Q: What are the two sequences?

A: The target, an N-acetyltransferase domain-containing protein from Bacillota: MVENFVIVPLTTEDREQACRVFEQTIPEAFAAEGLGHLIEDIREEVDGKRKLVNAALGAASSSDPHGKGKTAGESPVLFLVAKIGREVVGTISYGPCGKETRDCTRNALDEVGELGSLYVLPAYQGQGIGAALIEAMAKALQERGIERFCLDSGYKRAQQKWLRKFGEPYVVAKDYWGPGQDHMVWLCQVGDYVVRR

The starting design, an 88-residue minibinder: SEAEARRLEVKKALTALYYAIQKMKRDGIISEETKDELIAKWYKVAAENPASLAEMRASPRYQEFMALFDKYDPLYQAYKAREEQKDQ

Computed backbone of the complex, before any changes:
């Protein structure tokens, strides 16, 4: 059944429900890769996404933070949510490259912002919400004159989808997380993912 | 079976160690060279295909691996603790 959803910028009212999405999806993503026993690492990942939400909300409510962190590197932190009514059912972010991307590319993409935090609640997966989140973010980036983005994944299920959607990776770090557990990074042109009428 | 459960615990432990090595490298706690050394020793332990955690821990290869791993793991734990405090 396809639900009626909208994609809008993250607001303070959405904070708690966005964090609920992380709490419900990240453990399942680890478990699907046979890593569900890494409890501390799962908790750290969820906490990292909470921090990113808070950073996005701080940037939206004021000009640059007190000079301490000007969103340097020219990659603003943008956060969109997919909502059904007032419930957040999916998320996507754009911001500075994460630790894995910097490590795997040896900082080659530091000037390129990264799509991340792409999660859809399990009950709503397989309904096109993830694709809609990517398209909405691409449009938001184009409106800001941003021409490129990168993204990464160590999850095999996501990698299969991204190989079809984004094509050949910019880098493949073989066995990055263990034997047969690669990490992949894509570099993409924003204009290729903006839906035209 | 009980034998399968014991081997699964070994696999989980080895997986966690591999993951920890890579995170230490990603976060700058160890060099690429040290990561390669740890991974090489990790493969020597895995190749023994231990039947239980007790068998793995008794292995001289495991003890050699842990001797190197334990030089860096406390540094990484301290690093993570500092990162947690920054956002409190």
């Amino acid at each position: 059944m396809v639900e009626n959803f909208v994609i809008v910028p993250l607001t303070t009212e959405d904070r708690e429900q966005a964090c609920r999405v992380f709490e419900q999806t990240i453990p399942e993503a680890f478990a699907a890769e046979g890593l569900g026993h890494l409890i501390e690492d799962i908790r750290e990942e969820v906490d990292g996404k909470r921090k990113l939400v808070n950073a996005a909300l701080g940037a939206a409510s004021s000009s640059d933070p007190h000079g301490k962190g000007k969103t340097a590197g020219e990659s603003p932190v943008l956060f969109l949510v997919a909502k059904i009514g007032r419930e957040v059912v999916g998320t996507i972010s754009y911001g500075p490259c994460g630790k894995e991307t910097r490590d795997c590319t040896r900082n080659a993409l530091d000037e390129v912002g990264e799509l991340g935090s792409l999660y859809v609640l399990p009950a709503y997966q397989g309904q096109g919400i993830g694709a809609a989140l990517i398209e909405a973010m691409a449009k938001a980036l184009q409106e800001r004159g941003i021409e490129r983005f990168c993204l990464d994944s160590g999850y095999k299920r996501a990698q299969q989808k991204w190989l079809r959607k984004f094509g050949e990776p910019y880098v493949v770090a073989k066995d990055y997380w263990g034997p047969g557990q690669d990490h992949m990074v894509w570099l993409c042109q924003v204009g290729d993912y903006v839906v035209r009428r | 079976s009980e034998a399968e459960a014991r081997r699964l615990e070994v696999k989980k432990a080895l997986t966690a160690l591999y993951y920890a090595i890579q995170k230490m490298k990603r976060d700058g706690i160890i060099s690429e060279e040290t990561k390669d050394e740890l991974i090489a020793k990790w493969y020597k332990v895995a190749a023994e295909n231990p039947a239980s955690l007790a068998e793995m821990r008794a292995s001289p290869r495991y003890q050699e691996f842990m001797a190197l791993f334990d030089k860096y793991d406390p540094l990484y734990q301290a690093y993570k603790a500092r990162e947690e405090q920054k956002d409190q």

Q: Where do they meet?

A: Binder helix 1 lies against the target's L35, H37 and L38, its D175–P179 loop, and charged helical residues including D41, E44, K99, E100 and D103. Binder helices 2 and 4 add further contacts. All structures and binding effects here are computed, not measured.

Q: How does Y19->N + R26->K + Y79->F rank against the start?

A: Far below it in predicted binding. Originally, binder Y19 packs against target L35, L38, D41 and W177, R26 pairs with target E100, and Y79 hydrogen-bonds to target K99. The variant has no reliable pose, so no single loss can be blamed.

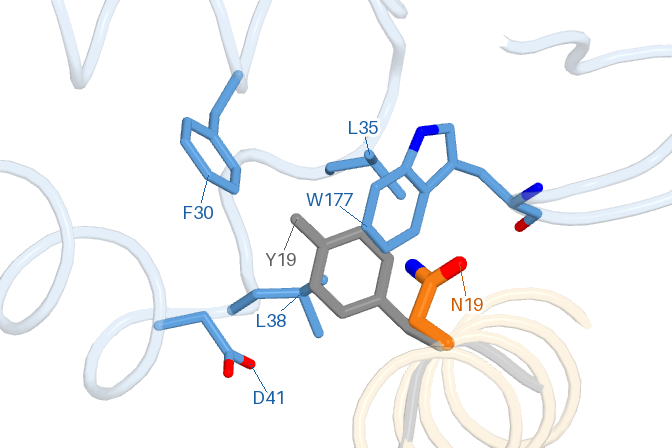
Y19->N overlaid on the earlier pose near target L35, L38, D41 and W177, with the old side chain gray, the new orange and target residues blue. Throughout, dashed lines are the polar contacts of just the one model drawn; the description keeps to bonds found in a majority of the models.

Q: Is K12->R + T15->F + Q22->N a help, a hindrance or neither?

A: A large predicted hindrance. Binder R12 keeps the backbone hydrogen bond with target H37, but F15 shifts from H37 to target L35. The shorter N22 still bonds to target Y176's backbone but loses W177, which may contribute.

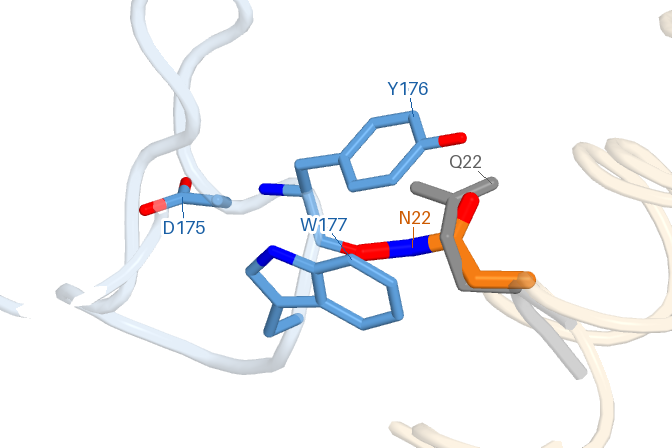
Q22->N beside target D175, Y176 and W177.

Q: Is K12->Q + Y18->M + Q22->W tolerated without loss of affinity?

A: No, predicted affinity falls sharply. Binder Y18 hydrogen-bonds to target D175's backbone and packs against W177, G178 and P179, whereas M18 keeps only G178. Binder W22 also loses target W177, while Q12 retains H37. A weaker grip on the loop is a plausible cause.

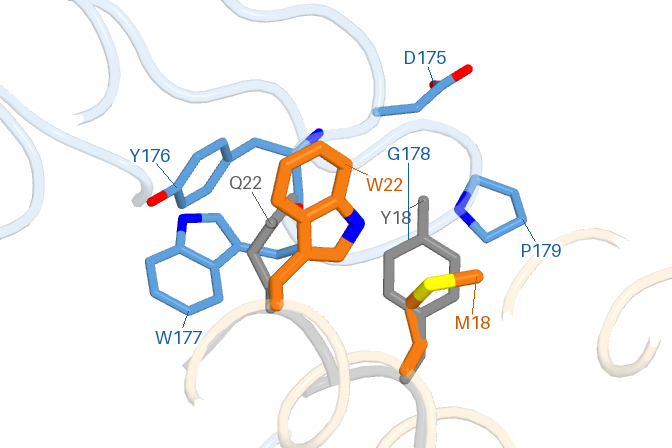
Y18->M + Q22->W along target D175–P179.

Q: Is Q22->R alone likely to hurt the interaction?

A: Yes, badly, in the prediction. Like glutamine, the arginine bonds to target Y176's backbone and packs against Y176 and W177, so the contacts don't explain the drop.

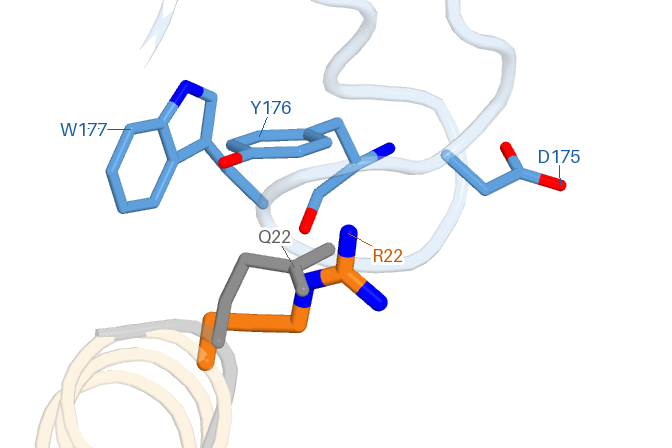
Q22->R beside target Y176 and W177.

Q: Where does R26->E rank?

A: Far below the start, with no dependable pose predicted. Binder R26 lies across target K99, E100 and D103, forming a salt bridge with E100. Glutamate might suit K99, but would probably repel both acids.

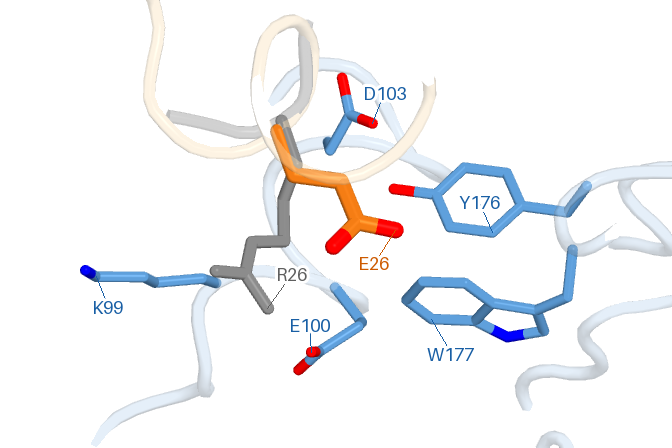
R26->E overlaid on the earlier pose near target K99, E100 and D103.

Q: What is the verdict on D27->E?

A: A major hindrance to predicted binding. The longer acid keeps the salt bridge to target K99 and adds packing there. Binder R26 gains contact with target Y176 and W177, while binder E84 nears the like-charged target E40. These shifts don't clearly explain so large a loss.

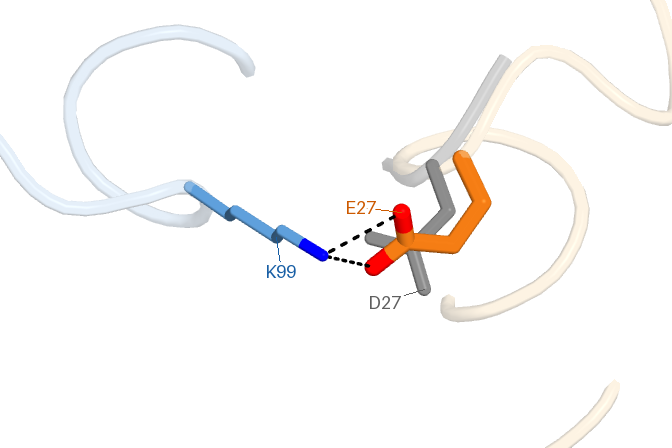
D27->E beside target K99.

Q: Does affinity survive A16->R + Q22->H + K80->M?

A: No, it is predicted to drop steeply. Binder R16 packs against target L38, which alanine only grazes, but H22 loses target W177. On helix 4, neutral M80 touches target E44 but gives up lysine's salt bridges to E40 and E44. Either loss could matter.

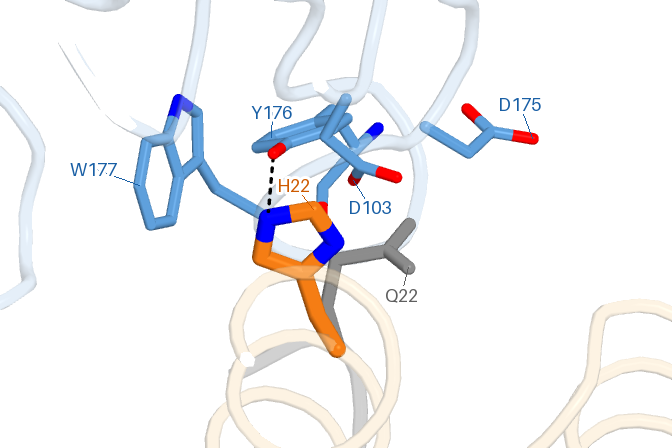
Q22->H near target Y176 and W177.

Q: Would K25->R hurt?

A: Yes, it is expected to hurt greatly. Binder K25 forms a salt bridge with target D103. Arginine keeps the charge, yet no convincing pose emerges, leaving the cause unclear.

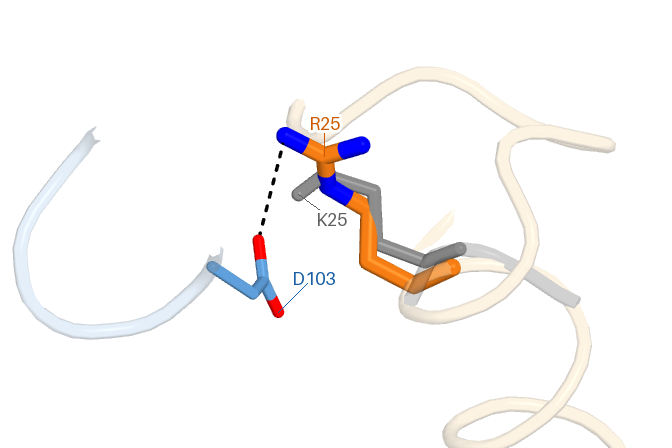
K25->R near target D103.

Q: How does R26->W compare with the start?

A: It ranks lower in predicted binding. Tryptophan still covers target K99, E100 and D103 and adds W177, but cannot form the E100 salt bridge. Binder Y18 also loses target P179. Extra packing apparently doesn't make up for these losses.

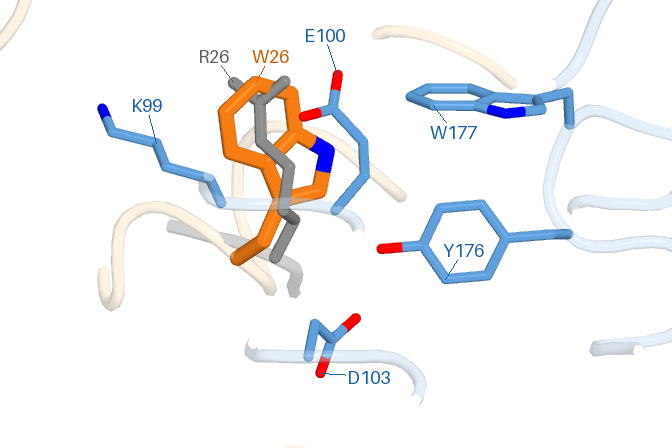
R26->W beside target K99, E100, D103 and W177.

Q: Does Y19->H + K25->S + R26->H help or hinder?

A: It hinders predicted binding severely. The mutations shrink the binder's ring beside target L35, L38 and W177 and replace the positive partners of target D103 and E100. Without a trustworthy pose, their effects can't be separated.

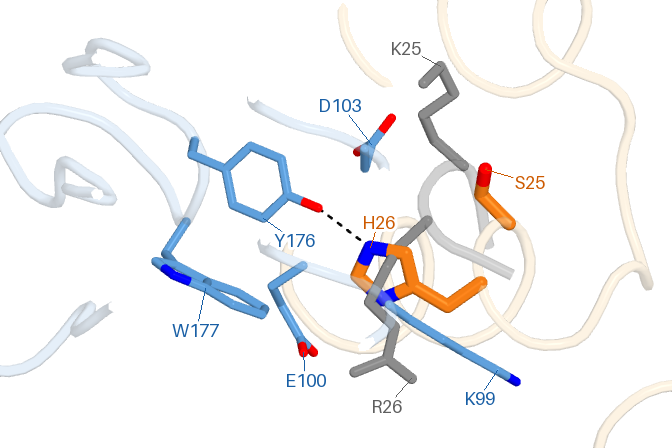
K25->S + R26->H near target K99, E100 and D103.

Q: Is E83->S tolerated?

A: No, predicted affinity is lost. Neither residue makes a lasting target contact from helix 4, and binder R26 merely loses its like-charge encounter with target K99. The contacts offer no explanation.

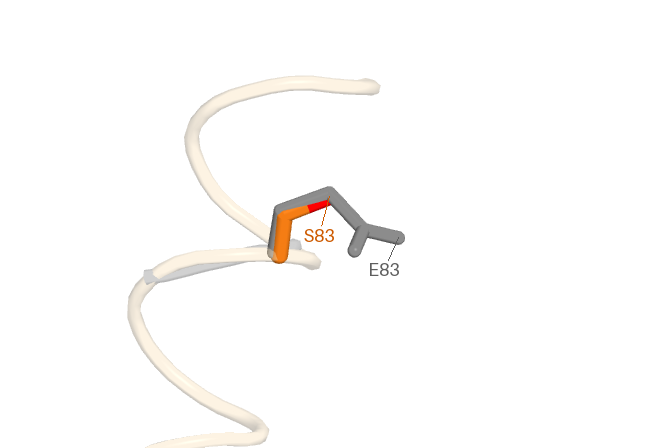
E83->S, with no target residue close enough to draw.

Q: Is Y18->L likely to harm the interaction?

A: Yes, heavily, by prediction. Leucine touches only target G178, losing W177, P179 and the hydrogen bond to D175's backbone. This single mutation suggests that the loop needs a broad ring with a hydrogen-bond donor.

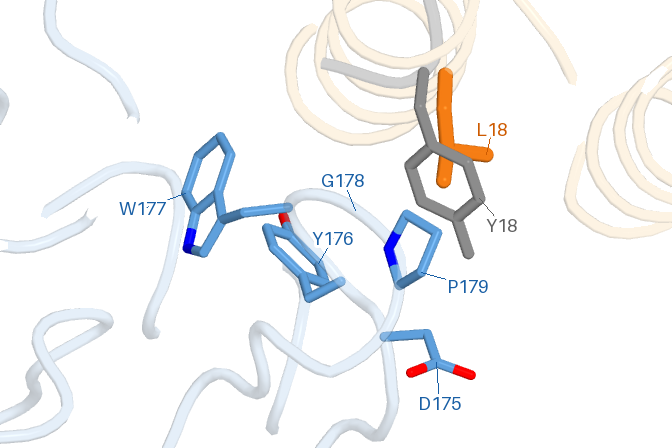
Y18->L along target D175–P179.

Q: Where does T15->I + Y18->W + K25->Q stand?

A: About level with the start in predicted binding, so it isn't carried forward. Binder W18 keeps the loop packing and bonds to the backbones of target D175 and Y176. Binder I15 stays against target H37, while Q25 only brushes target D103, losing the salt bridge. Binder Q22 gains a hydrogen bond to target Y176, and binder E32 pairs with target R106. Gains and losses may cancel.

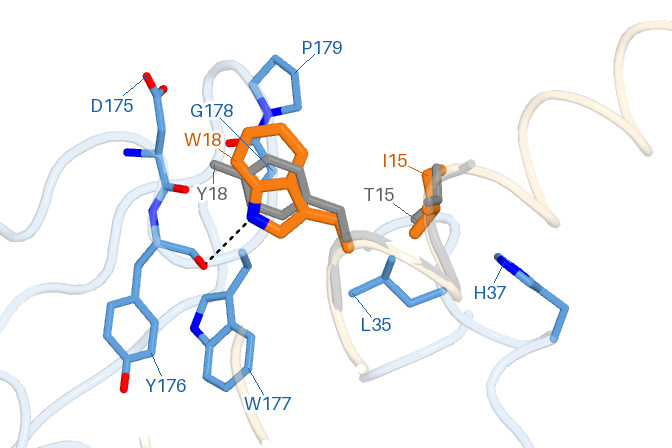
T15->I + Y18->W near target H37 and D175–P179.

Q: Is K12->Q alone a help or a hindrance?

A: A predicted help, and it becomes the best design so far. Glutamine keeps lysine's backbone hydrogen bond and packing with target H37. Removing a positive charge there may be favorable, but the contacts don't show why.

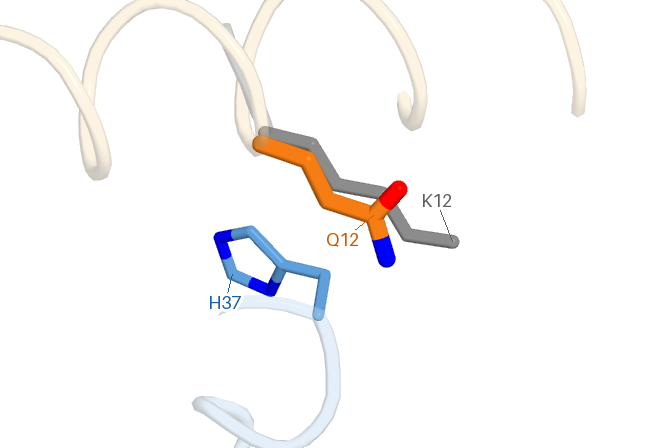
K12->Q beside target H37.

Q: On that new background, is Y18->H + Q22->N + R26->I tolerated?

A: No, predicted affinity plunges. Binder H18 loses target D175 and P179. N22 gains a bond to target Y176's backbone, which Q22 lacks in this background, but stops packing against it. I26 forfeits the salt bridge to target E100, and binder K23 switches to E100 from target D41 and E44. Several anchors change together, so the blame is uncertain.

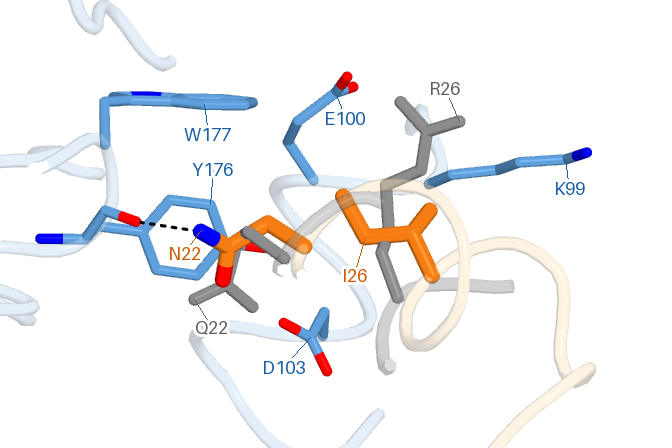
Q22->N + R26->I near target K99, E100, D103, Y176 and W177.

Q: Would Y19->R + Q22->R + K25->Q hurt?

A: No, it is predicted to help, and becomes the best design so far, with Q12 retained. Binder R19 gives up target L35 but keeps L38 and W177 and forms a salt bridge with D41. Arginine plausibly suits this spot by offering both a long packing surface and a charged tip. R22 adds a bond to target Y176's backbone, and Q25 trades the salt bridge with target D103 for a hydrogen bond. Meanwhile binder T15 loses target H37, and binder E32 nears the like-charged D103. Since Q22->R alone fares poorly in the starting design, context seems to matter, and the credit belongs to the combination.

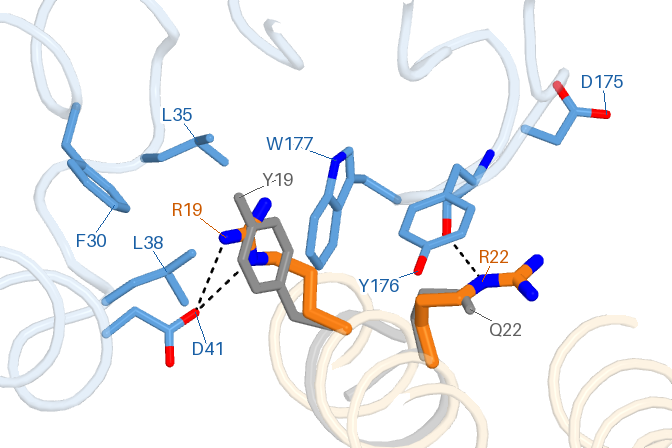
Y19->R + Q22->R near target L38, D41, Y176 and W177.

Q: How does Y18->F + K80->F + E84->D rank against the best design so far?

A: Below it in predicted binding. Binder F18 keeps the loop packing but lacks the hydroxyl to bond with target D175. F80 touches target E44 without a salt bridge. D84, unlike E84 here, makes steady contacts, pairing with target R43 but sitting near the like-charged D47. The lost polar bonds may outweigh that new pair.

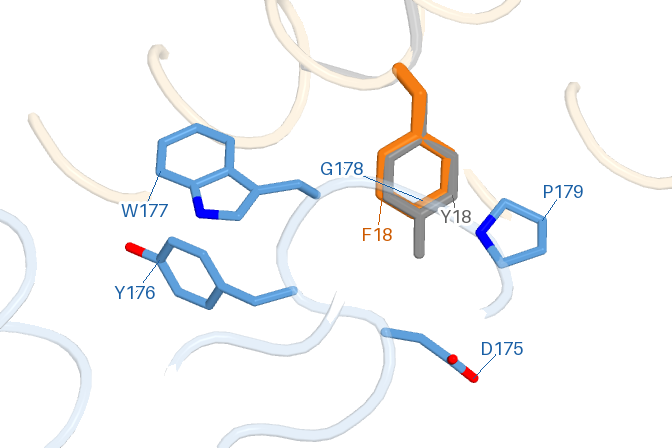
Y18->F along target D175–P179.

Q: What is the verdict on Q12->K + K23->P + E84->S?

A: A large predicted hindrance. Binder K12 keeps target H37, and S84 only skims target K51. P23 loses lysine's salt bridges to target D41 and E44 and most of its W177 contact. Binder R19 also loses target D41, and R22 loses W177 and its bond to Y176. Proline may distort helix 1, though it isn't tested alone.

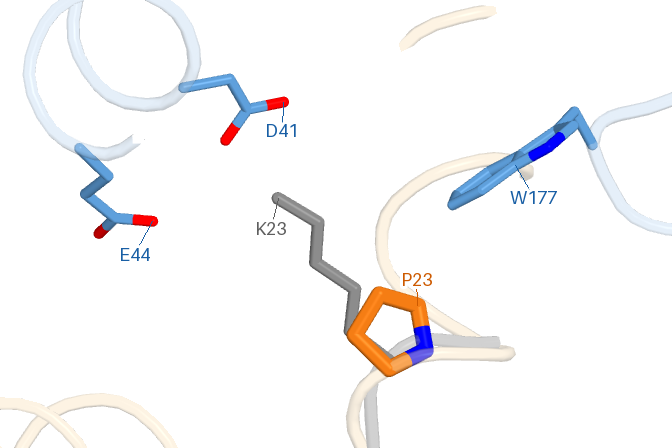
K23->P near target D41, E44 and W177.

Q: Which design is best overall?

A: The one carrying K12->Q + Y19->R + Q22->R + K25->Q. Its predicted binding is far better than the start's, and its interface is modelled with confidence.

Final sequence: SEAEARRLEVKQALTALYRAIRKMQRDGIISEETKDELIAKWYKVAAENPASLAEMRASPRYQEFMALFDKYDPLYQAYKAREEQKDQ

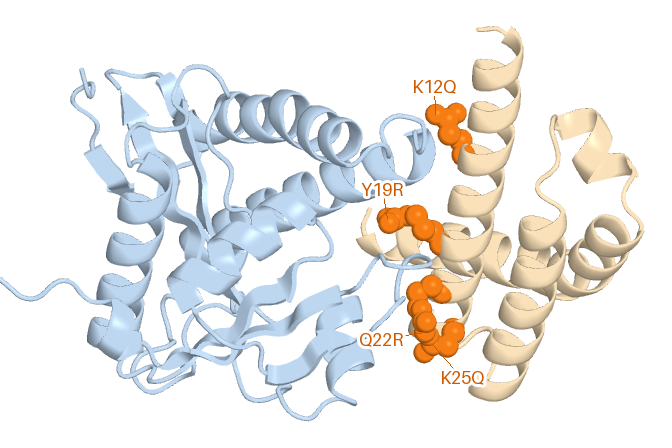
The final complex, with the target pale blue, the binder pale orange and side chains that differ from the start as orange spheres.

Q: What does this target want from a binder?

A: The predictions favor an interface carried by helix 1. Binder position 18 appears to need an aromatic hydrogen-bond donor against the target's D175–P179 loop: tyrosine, or possibly tryptophan. Glutamine is preferred to lysine at 12, beside target H37. Binder R19, R22 and Q25 are favored as a set, meeting target D41, Y176 and D103 respectively, with both arginines packing against W177.

The best design also keeps binder K23 for target D41 and E44, R26 for target E100, and D27 for target K99. Around these, binder W42 and Y43 pack against target P179, while binder K80 and D87 pair with target E44 and K51.

The predictions argue against leucine at 18, glutamate or tryptophan at 26, serine at 83 and, less directly, proline at 23. Even conservative swaps deserve caution, since K25->R and D27->E both bring large predicted losses.